# Engineering a minibinder against a bacterial outer membrane β-barrel protein

The target is a bacterial outer membrane protein beta-barrel domain-containing protein.

Target sequence: MKKLGMFFIISLLLSSSSYARSDKNKTFGLMVMGNFQLIDTTPNLDPGYGGGLYFDYRFNQRFSITADAWLATHDGEGSSDGDNSIELLGIPTVTLKYYFMKDEASNWDPYAGIGVGLYALTEGSVENGTNGFGLGAQIDVGFDYYFNNSISAGFAGIFHSVGIVHSLGDGGSDSSAILPFSVVGKVGYHF

Starting binder sequence: DPDNPYIYASEDDPEAQRRTRKIARILIKSAAKIVAFNFGLIDITFEELVEDVIEIIIKELSQ

Structure prediction before any mutation:
């Protein structure tokens, strides 16, 4: 057993007192995600996994703005025996969050958000793939749970609408829309 | 406890409300344009979309 793990658990238990959400206005955190297609597209993407970083600035009890950067990798499996991977990146995405719960005594801080971002899609092989770049919009629904004044964990579902333009060079361009859904787990340090 | 403007800041602060409303307009207008482009509801190029989003940002920031 690692002493650091025990210390972290004890810190969480000590912070479970009646105190509510953090009084700090800045957060830096890590996130992990699973990406899924809710609506079939052509080509069809397998579920993806990834992670990233986020920074959040809380204006008041109701609003914050978040900037994040993340990468998720997907198996780009076609019907052939191809050995493909597809990376989807959001770099950056910027979201305005509206927090429903006004009661500062609550440890739960649910929110909904709307955002836009820059997205990139890369295909595994340099020889076979054309990098794509585009803009997207997102709707977030989630929550943060405060363990103490500095540490929170959170969960979100994010619906994205992403337009990707492939190959802007000679030979024409091709565009596609994808509608990924992300399930995001996150931990944040408030300061 | 020290007086923290974040925790005790009034939701009625006119300057903060104005700033929040400006950010919301930028994001909502940009998202609407992006979604319309992605679903083919408007017939513009990707370059025109980028220009339109930039113009939304500039216009709202200049008040």
């Amino acid at each position: 057993m690692k002493k650091l793990g025990m210390f972290f658990i004890i810190s969480l238990l000590l912070s479970s007192s009646s105190y509510a959400r953090s009084d700090k206005n800045k957060t830096f955190g890590l996130m992990v995600m699973g990406n899924f297609q809710l609506i079939d597209t052509t080509p069809n993407l397998d579920p993806g996994y990834g992670g990233g970083l986020y920074f959040d600035y809380r204006f008041n009890q109701r609003f914050s703005i978040t900037a994040d950067a993340w990468l998720a990798t997907h198996d780009g499996e076609g019907s052939s025996d191809g050995d493909n991977s597809i990376e989807l990146l959001g770099i950056p995405t910027v979201t305005l969050k509206y927090y429903f719960m006004k009661d500062e005594a609550s440890n739960w801080d649910p929110y909904a958000g709307i955002g836009v971002g820059l997205y990139a899609l890369t295909e595994g092989s340099v020889e076979n793939g054309t990098n794509g770049f585009g803009l997207g919009a997102q709707i977030d629904v989630g929550f943060d749970y405060y363990f103490n004044n500095s540490i929170s964990a959170g969960f979100a579902g994010i619906f994205h609408s992403v337009g990707i333009v492939h190959s802007l060079g000679d030979g024409g361009s091709d565009s596609s829309a994808i509608l990924p859904f992300s399930v995001v787990g996150k931990v944040g340090y408030h300061f | 406890d020290p007086d923290n403007p974040y925790i005790y800041a009034s939701e009625d602060d006119p300057e903060a409300q104005r700033r929040t409303r400006k950010i919301a307009r930028i994001l909502i207008k940009s998202a609407a344009k992006i979604v319309a482009f992605n679903f083919g509801l408007i017939d513009i190029t990707f370059e025109e979309l980028v220009e339109d989003v930039i113009e939304i940002i500039i216009k709202e920031l200049s008040q």

However plausible they seem, the structures and binding effects described here are computed predictions, not measurements.

## 1. A31→I and F46→L

Together, A31→I and F46→L are expected to weaken binding. In the starting binder, A31 in helix 1 rests against target I114, and F46 in helix 2 covers target G134, L135 and V165. The variant cannot be placed reliably on the target. Isoleucine may crowd a tight site or leucine may underfill a broad one, but the effects cannot be separated. The starting design remains the current lead.

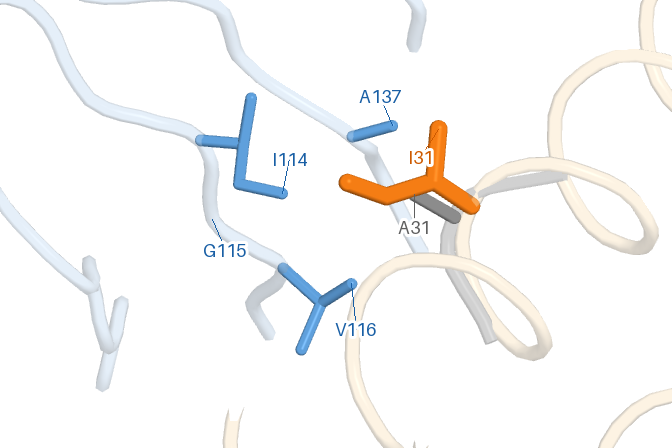
A31→I, with the old side chain in gray, the new one in orange, and target I114, G115, V116 and A137 in blue. Only one of the repeated predictions is pictured each time, with dashes for its possible hydrogen bonds; the text follows the consensus of the predictions, so the two can differ.

## 2. N38→L

In the N38→L variant, predicted recognition of the target is far poorer. N38, in helix 1, hydrogen-bonds to target S161 and to the backbone of S161 and G163. Leucine is similar in size, but its side chain cannot form these bonds, which probably explains why no dependable binding arrangement emerges. N38 stays.

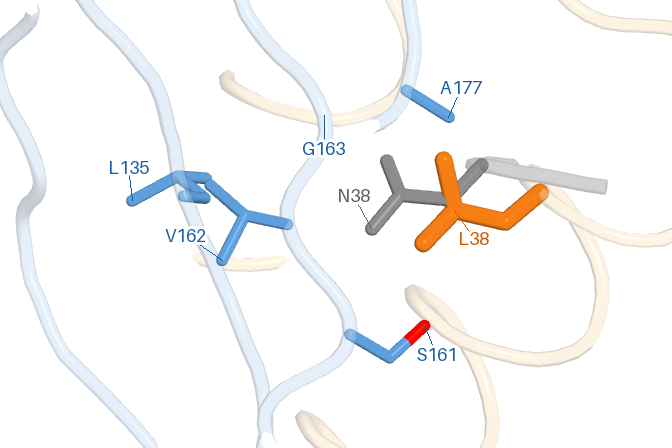
N38→L beside target S161, V162 and G163.

## 3. I34→G

For I34→G, the prediction is much weaker binding. I34 extends from helix 1 onto target strand residues V116, L135 and G136; with glycine there, the binder's placement becomes uncertain. Removing the side chain likely leaves a gap, and glycine may also destabilize the helix. The mutation is discarded.

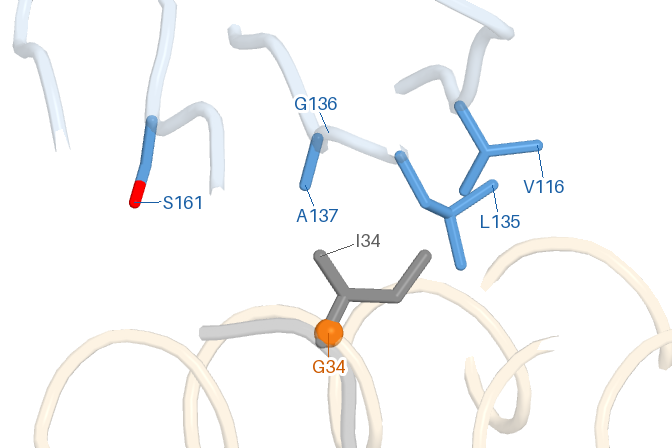
I34→G opposite target V116, L135 and G136.

## 4. E11→N

E11→N is expected to reduce affinity. Binder loop residue E11 lies against target R62 and forms a salt bridge with it, whereas the shorter, neutral asparagine contacts target N60 instead. The lost charge pairing is a likely cause, and the lead keeps E11.

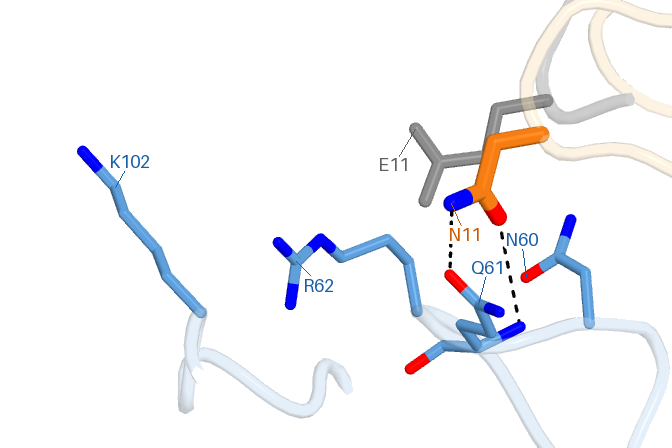
E11→N near target N60, Q61 and R62.

## 5. Y6→M and A24→D

With Y6→M and A24→D, modelled recognition is poorer. In the binder loop, Y6 only grazes target S22, while methionine settles against target N25. In helix 1, A24 just reaches target L96, and aspartate presses against it. Holding a carboxylate against a nonpolar side chain is plausibly costly, although either mutation could be responsible. Neither is kept.

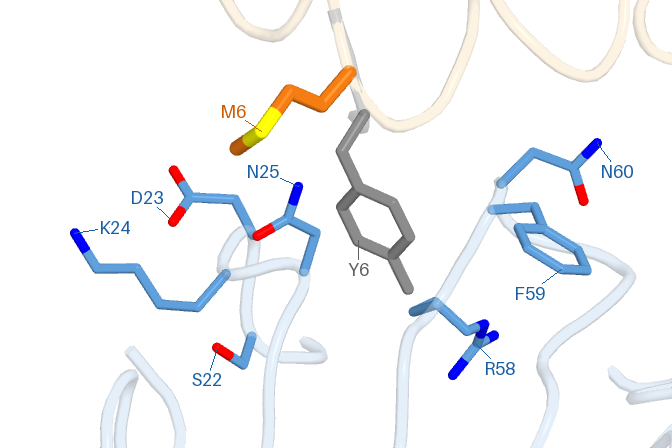
Y6→M with target S22, D23, K24 and N25.

## 6. I7→N

I7→N is predicted to be better than the current lead. Where I7 leans on target D23, N7 forms a backbone-to-backbone hydrogen bond with it. Binder Y6, Y8 and R19 also gain packing against target S22, Q61 and F59, respectively. Because the new bond uses main-chain atoms, asparagine may help indirectly, by letting the surrounding loop settle. This variant becomes the lead.

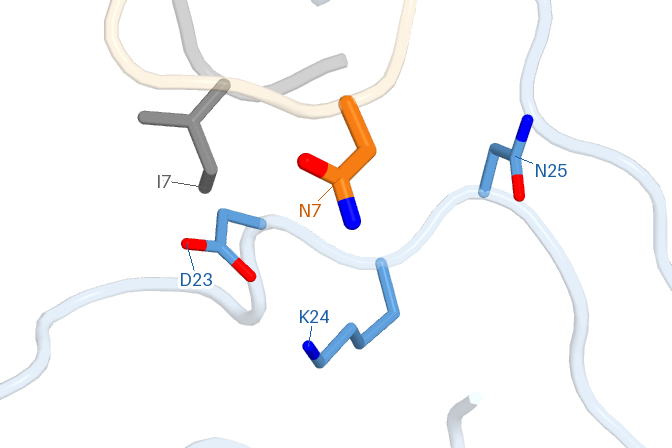
I7→N near target D23, K24 and N25, with the earlier binder overlaid on the variant's pose.

## 7. N7→K

N7→K is expected to weaken binding. Lysine preserves the backbone bond to target D23 and contacts target K24 and N25, but it brings its positive charge close to that of K24. Binder Y6 also loses contact with target Q61. Repulsion may outweigh the added packing, and N7 is retained.

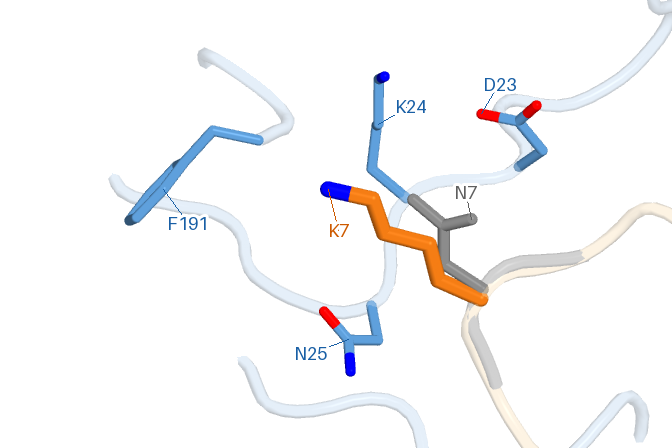
N7→K alongside target D23, K24 and N25.

## 8. L27→R

In the L27→R variant, computed recognition is far poorer. L27, in helix 1, makes a nonpolar contact with target L96, while the arginine variant yields no trustworthy complex. This hydrophobic stretch of strand probably offers little to compensate for burying a charge. L27 stays.

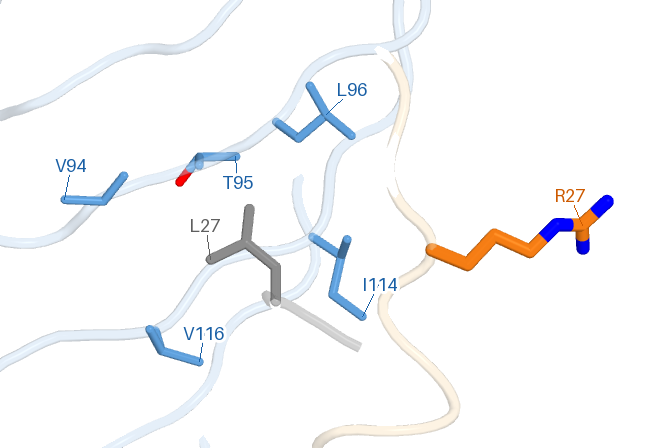
L27→R near target V94, L96 and I114, with the variant overlaid on the earlier design's pose.

## 9. A9→N

For A9→N, the computed verdict is worse binding. Binder loop residue A9 shares a main-chain hydrogen bond with target F59. Asparagine instead lies against F59 and makes a backbone hydrogen bond to target N60. Meanwhile, binder Y6 leaves target S22 and D23, and binder N7 loses its bond to D23. The larger residue seems to shift the loop, and it is not adopted.

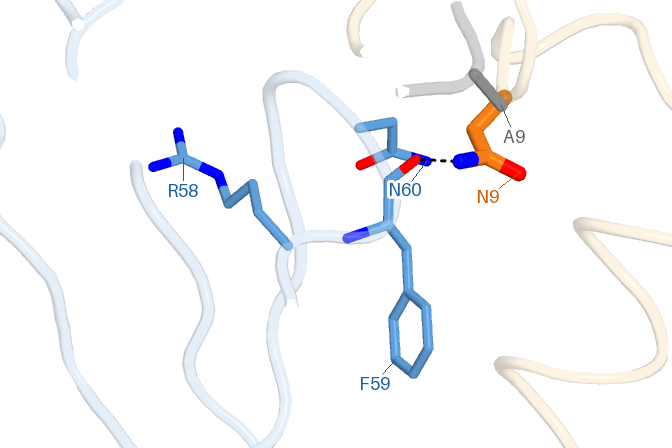
A9→N beside target R58, F59 and N60.

## 10. N7→G

N7→G is expected to lower affinity. The backbone bond to target D23 survives, but binder Y6 and R19 lose their packing against target Q61 and F59. That bond alone therefore seems insufficient to explain the advantage of asparagine; glycine may leave the loop too flexible. The lead is unchanged.

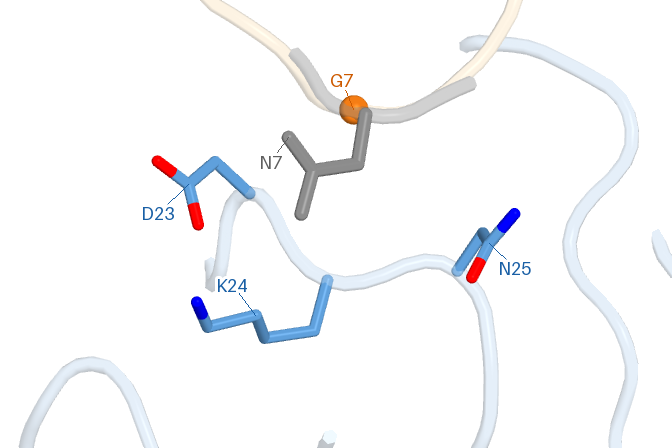
N7→G with target D23, K24 and N25.

## 11. I34→E

In the I34→E variant, predicted recognition is about the same. Glutamate gives up target V116, keeps L135 and G136, and reaches A137 and S161, hydrogen-bonding to S161 and the G163 backbone. Elsewhere, binder Y6 gains target R21 and binder N38 gains target A177, while binder Y8 loses target D23. Unlike glycine, glutamate still occupies the site, and its hydrogen bonds may offset the cost of its charge. With no clear gain, I34 stays.

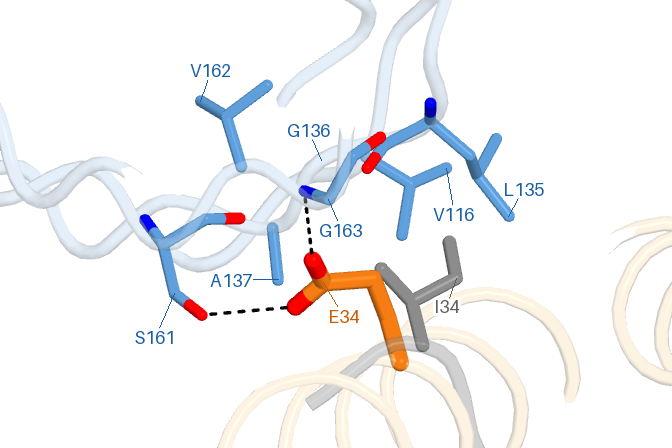
I34→E among target L135, G136, A137, S161 and G163.

## 12. E11→Y and F46→A

The prediction for E11→Y with F46→A is weaker binding. Tyrosine lies against target R62 and F63 but cannot form the salt bridge. F46 spans target F133, G134, L135 and V165 in the current lead, whereas alanine scarcely reaches V165. Binder R19 also loses target F59. Both the lost charge and the lost ring could matter, and the pair is dropped.

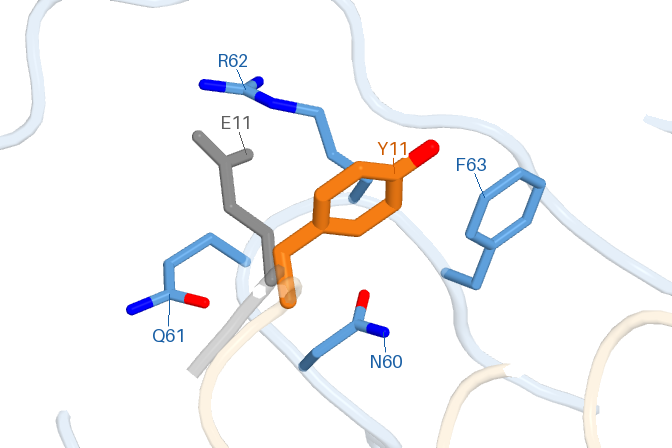
E11→Y next to target R62 and F63.

## 13. Y6→A

Y6→A is expected to weaken binding. In the current lead, Y6 contacts target loop residues S22, D23 and Q61. Alanine merely brushes D23, and binder R19 again parts from target F59. The large ring probably bridges these loops in a way a methyl group cannot. Y6 is retained.

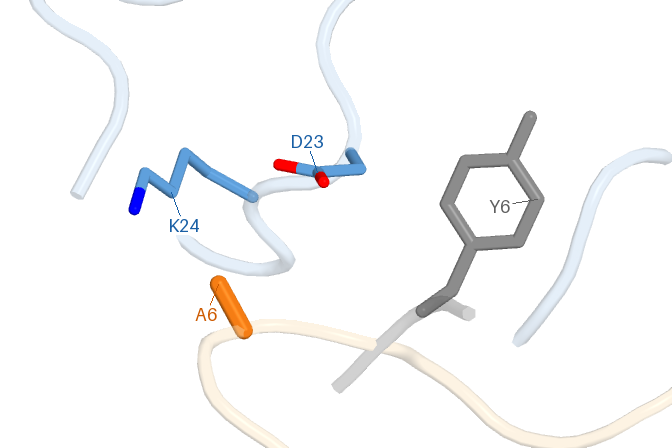
Y6→A near target D23 and K24, with the earlier binder overlaid on the variant's pose.

## 14. R19→L

In the R19→L variant, modelled recognition is better. Both side chains reach from helix 1 to target F59, and binder Y6 loses target S22, so the contacts alone do not explain the gain. Leucine may simply suit an aromatic neighbor better than charged arginine does. The lead now carries N7 and L19.

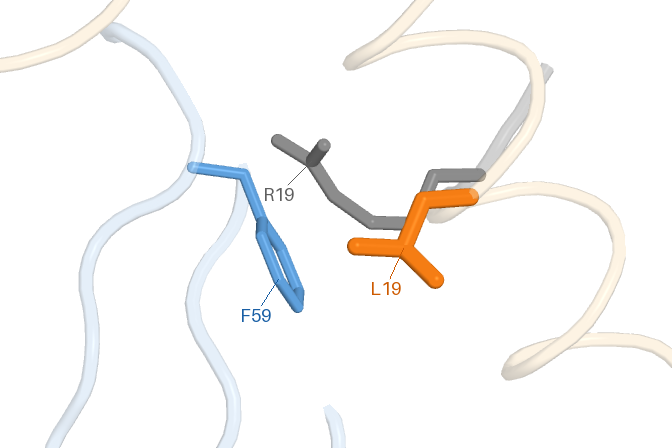
R19→L beside target F59.

## 15. L27→F

L27→F is predicted to be worse than the current lead. The ring extends beyond target L96 to V94, T95, I114 and G115, but binder L19 loses target F59 and binder I28 loses target I114. The extra bulk may displace helix 1, gaining local contact at the expense of its other residues. L27 stays.

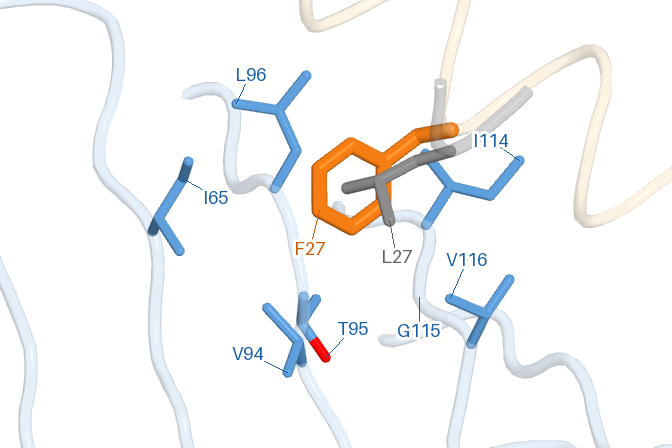
L27→F over target V94, T95, L96, I114 and G115.

## 16. T20→I and F37→Y

Together, T20→I and F37→Y are expected to improve binding. Both lie in helix 1. T20 contacts target F63, while isoleucine engages both F59 and F63. F37 has no consistent partner, and tyrosine only skims target S175. Binder N7 also gains packing against target D23. Better nonpolar packing at position 20 is an appealing explanation, but neither mutation is tested alone. Both are kept.

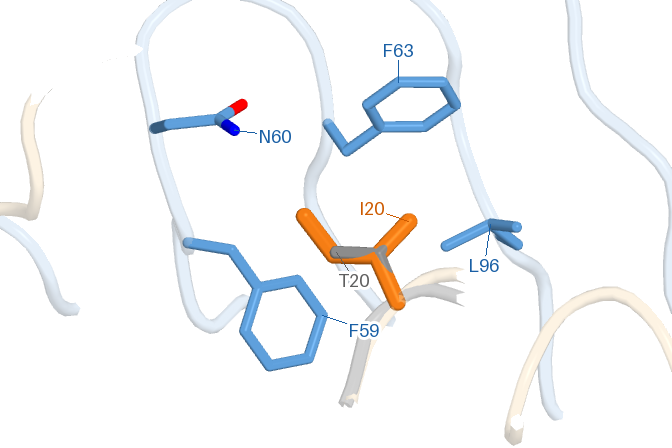
T20→I with target F59 and F63.

## The final design

The best design carries I7→N, R19→L, T20→I and F37→Y. It is predicted to bind far better than the starting design, and its interface is modelled with confidence.

Final binder sequence: DPDNPYNYASEDDPEAQRLIRKIARILIKSAAKIVAYNFGLIDITFEELVEDVIEIIIKELSQ

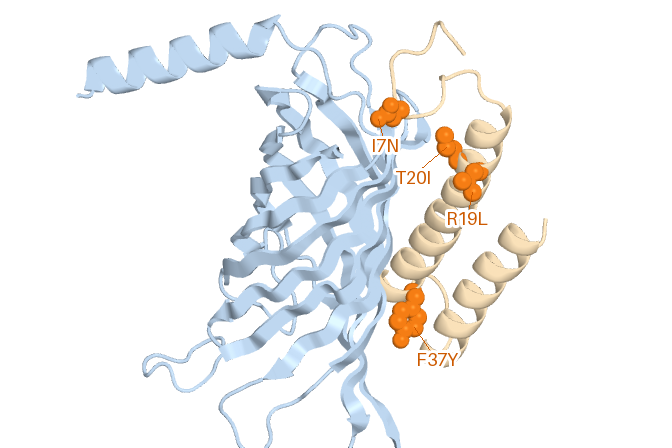
The final complex, with the target in pale blue, the binder in pale orange, and side chains that differ from the start as orange spheres.

## What this target wants from a binder

The predictions favor a largely nonpolar face on helix 1, fitted to the target's strands. Binder L19, I20 and I23 gather around target F59, binder L27 meets target L96, and binder I28 and A31 meet target I114. Position 27 prefers leucine to either a charge or a larger ring. Position 34 accepts isoleucine or a hydrogen-bonding glutamate, but not glycine. Position 38 strongly favors asparagine, bonded to target S161 and G163, over leucine. On helix 2, F46 and L49 cover target L135. A small residue at 31 and a ring at 46 appear worth keeping, though both are changed only in paired mutations.

In the binder loop, the predictions favor tyrosine at 6, asparagine at 7 and a small alanine at 9, with backbone bonds to target D23 and F59, and an acidic residue at 11 to pair with target R62. They disfavor glycine at 7 and a positive charge beside target K24.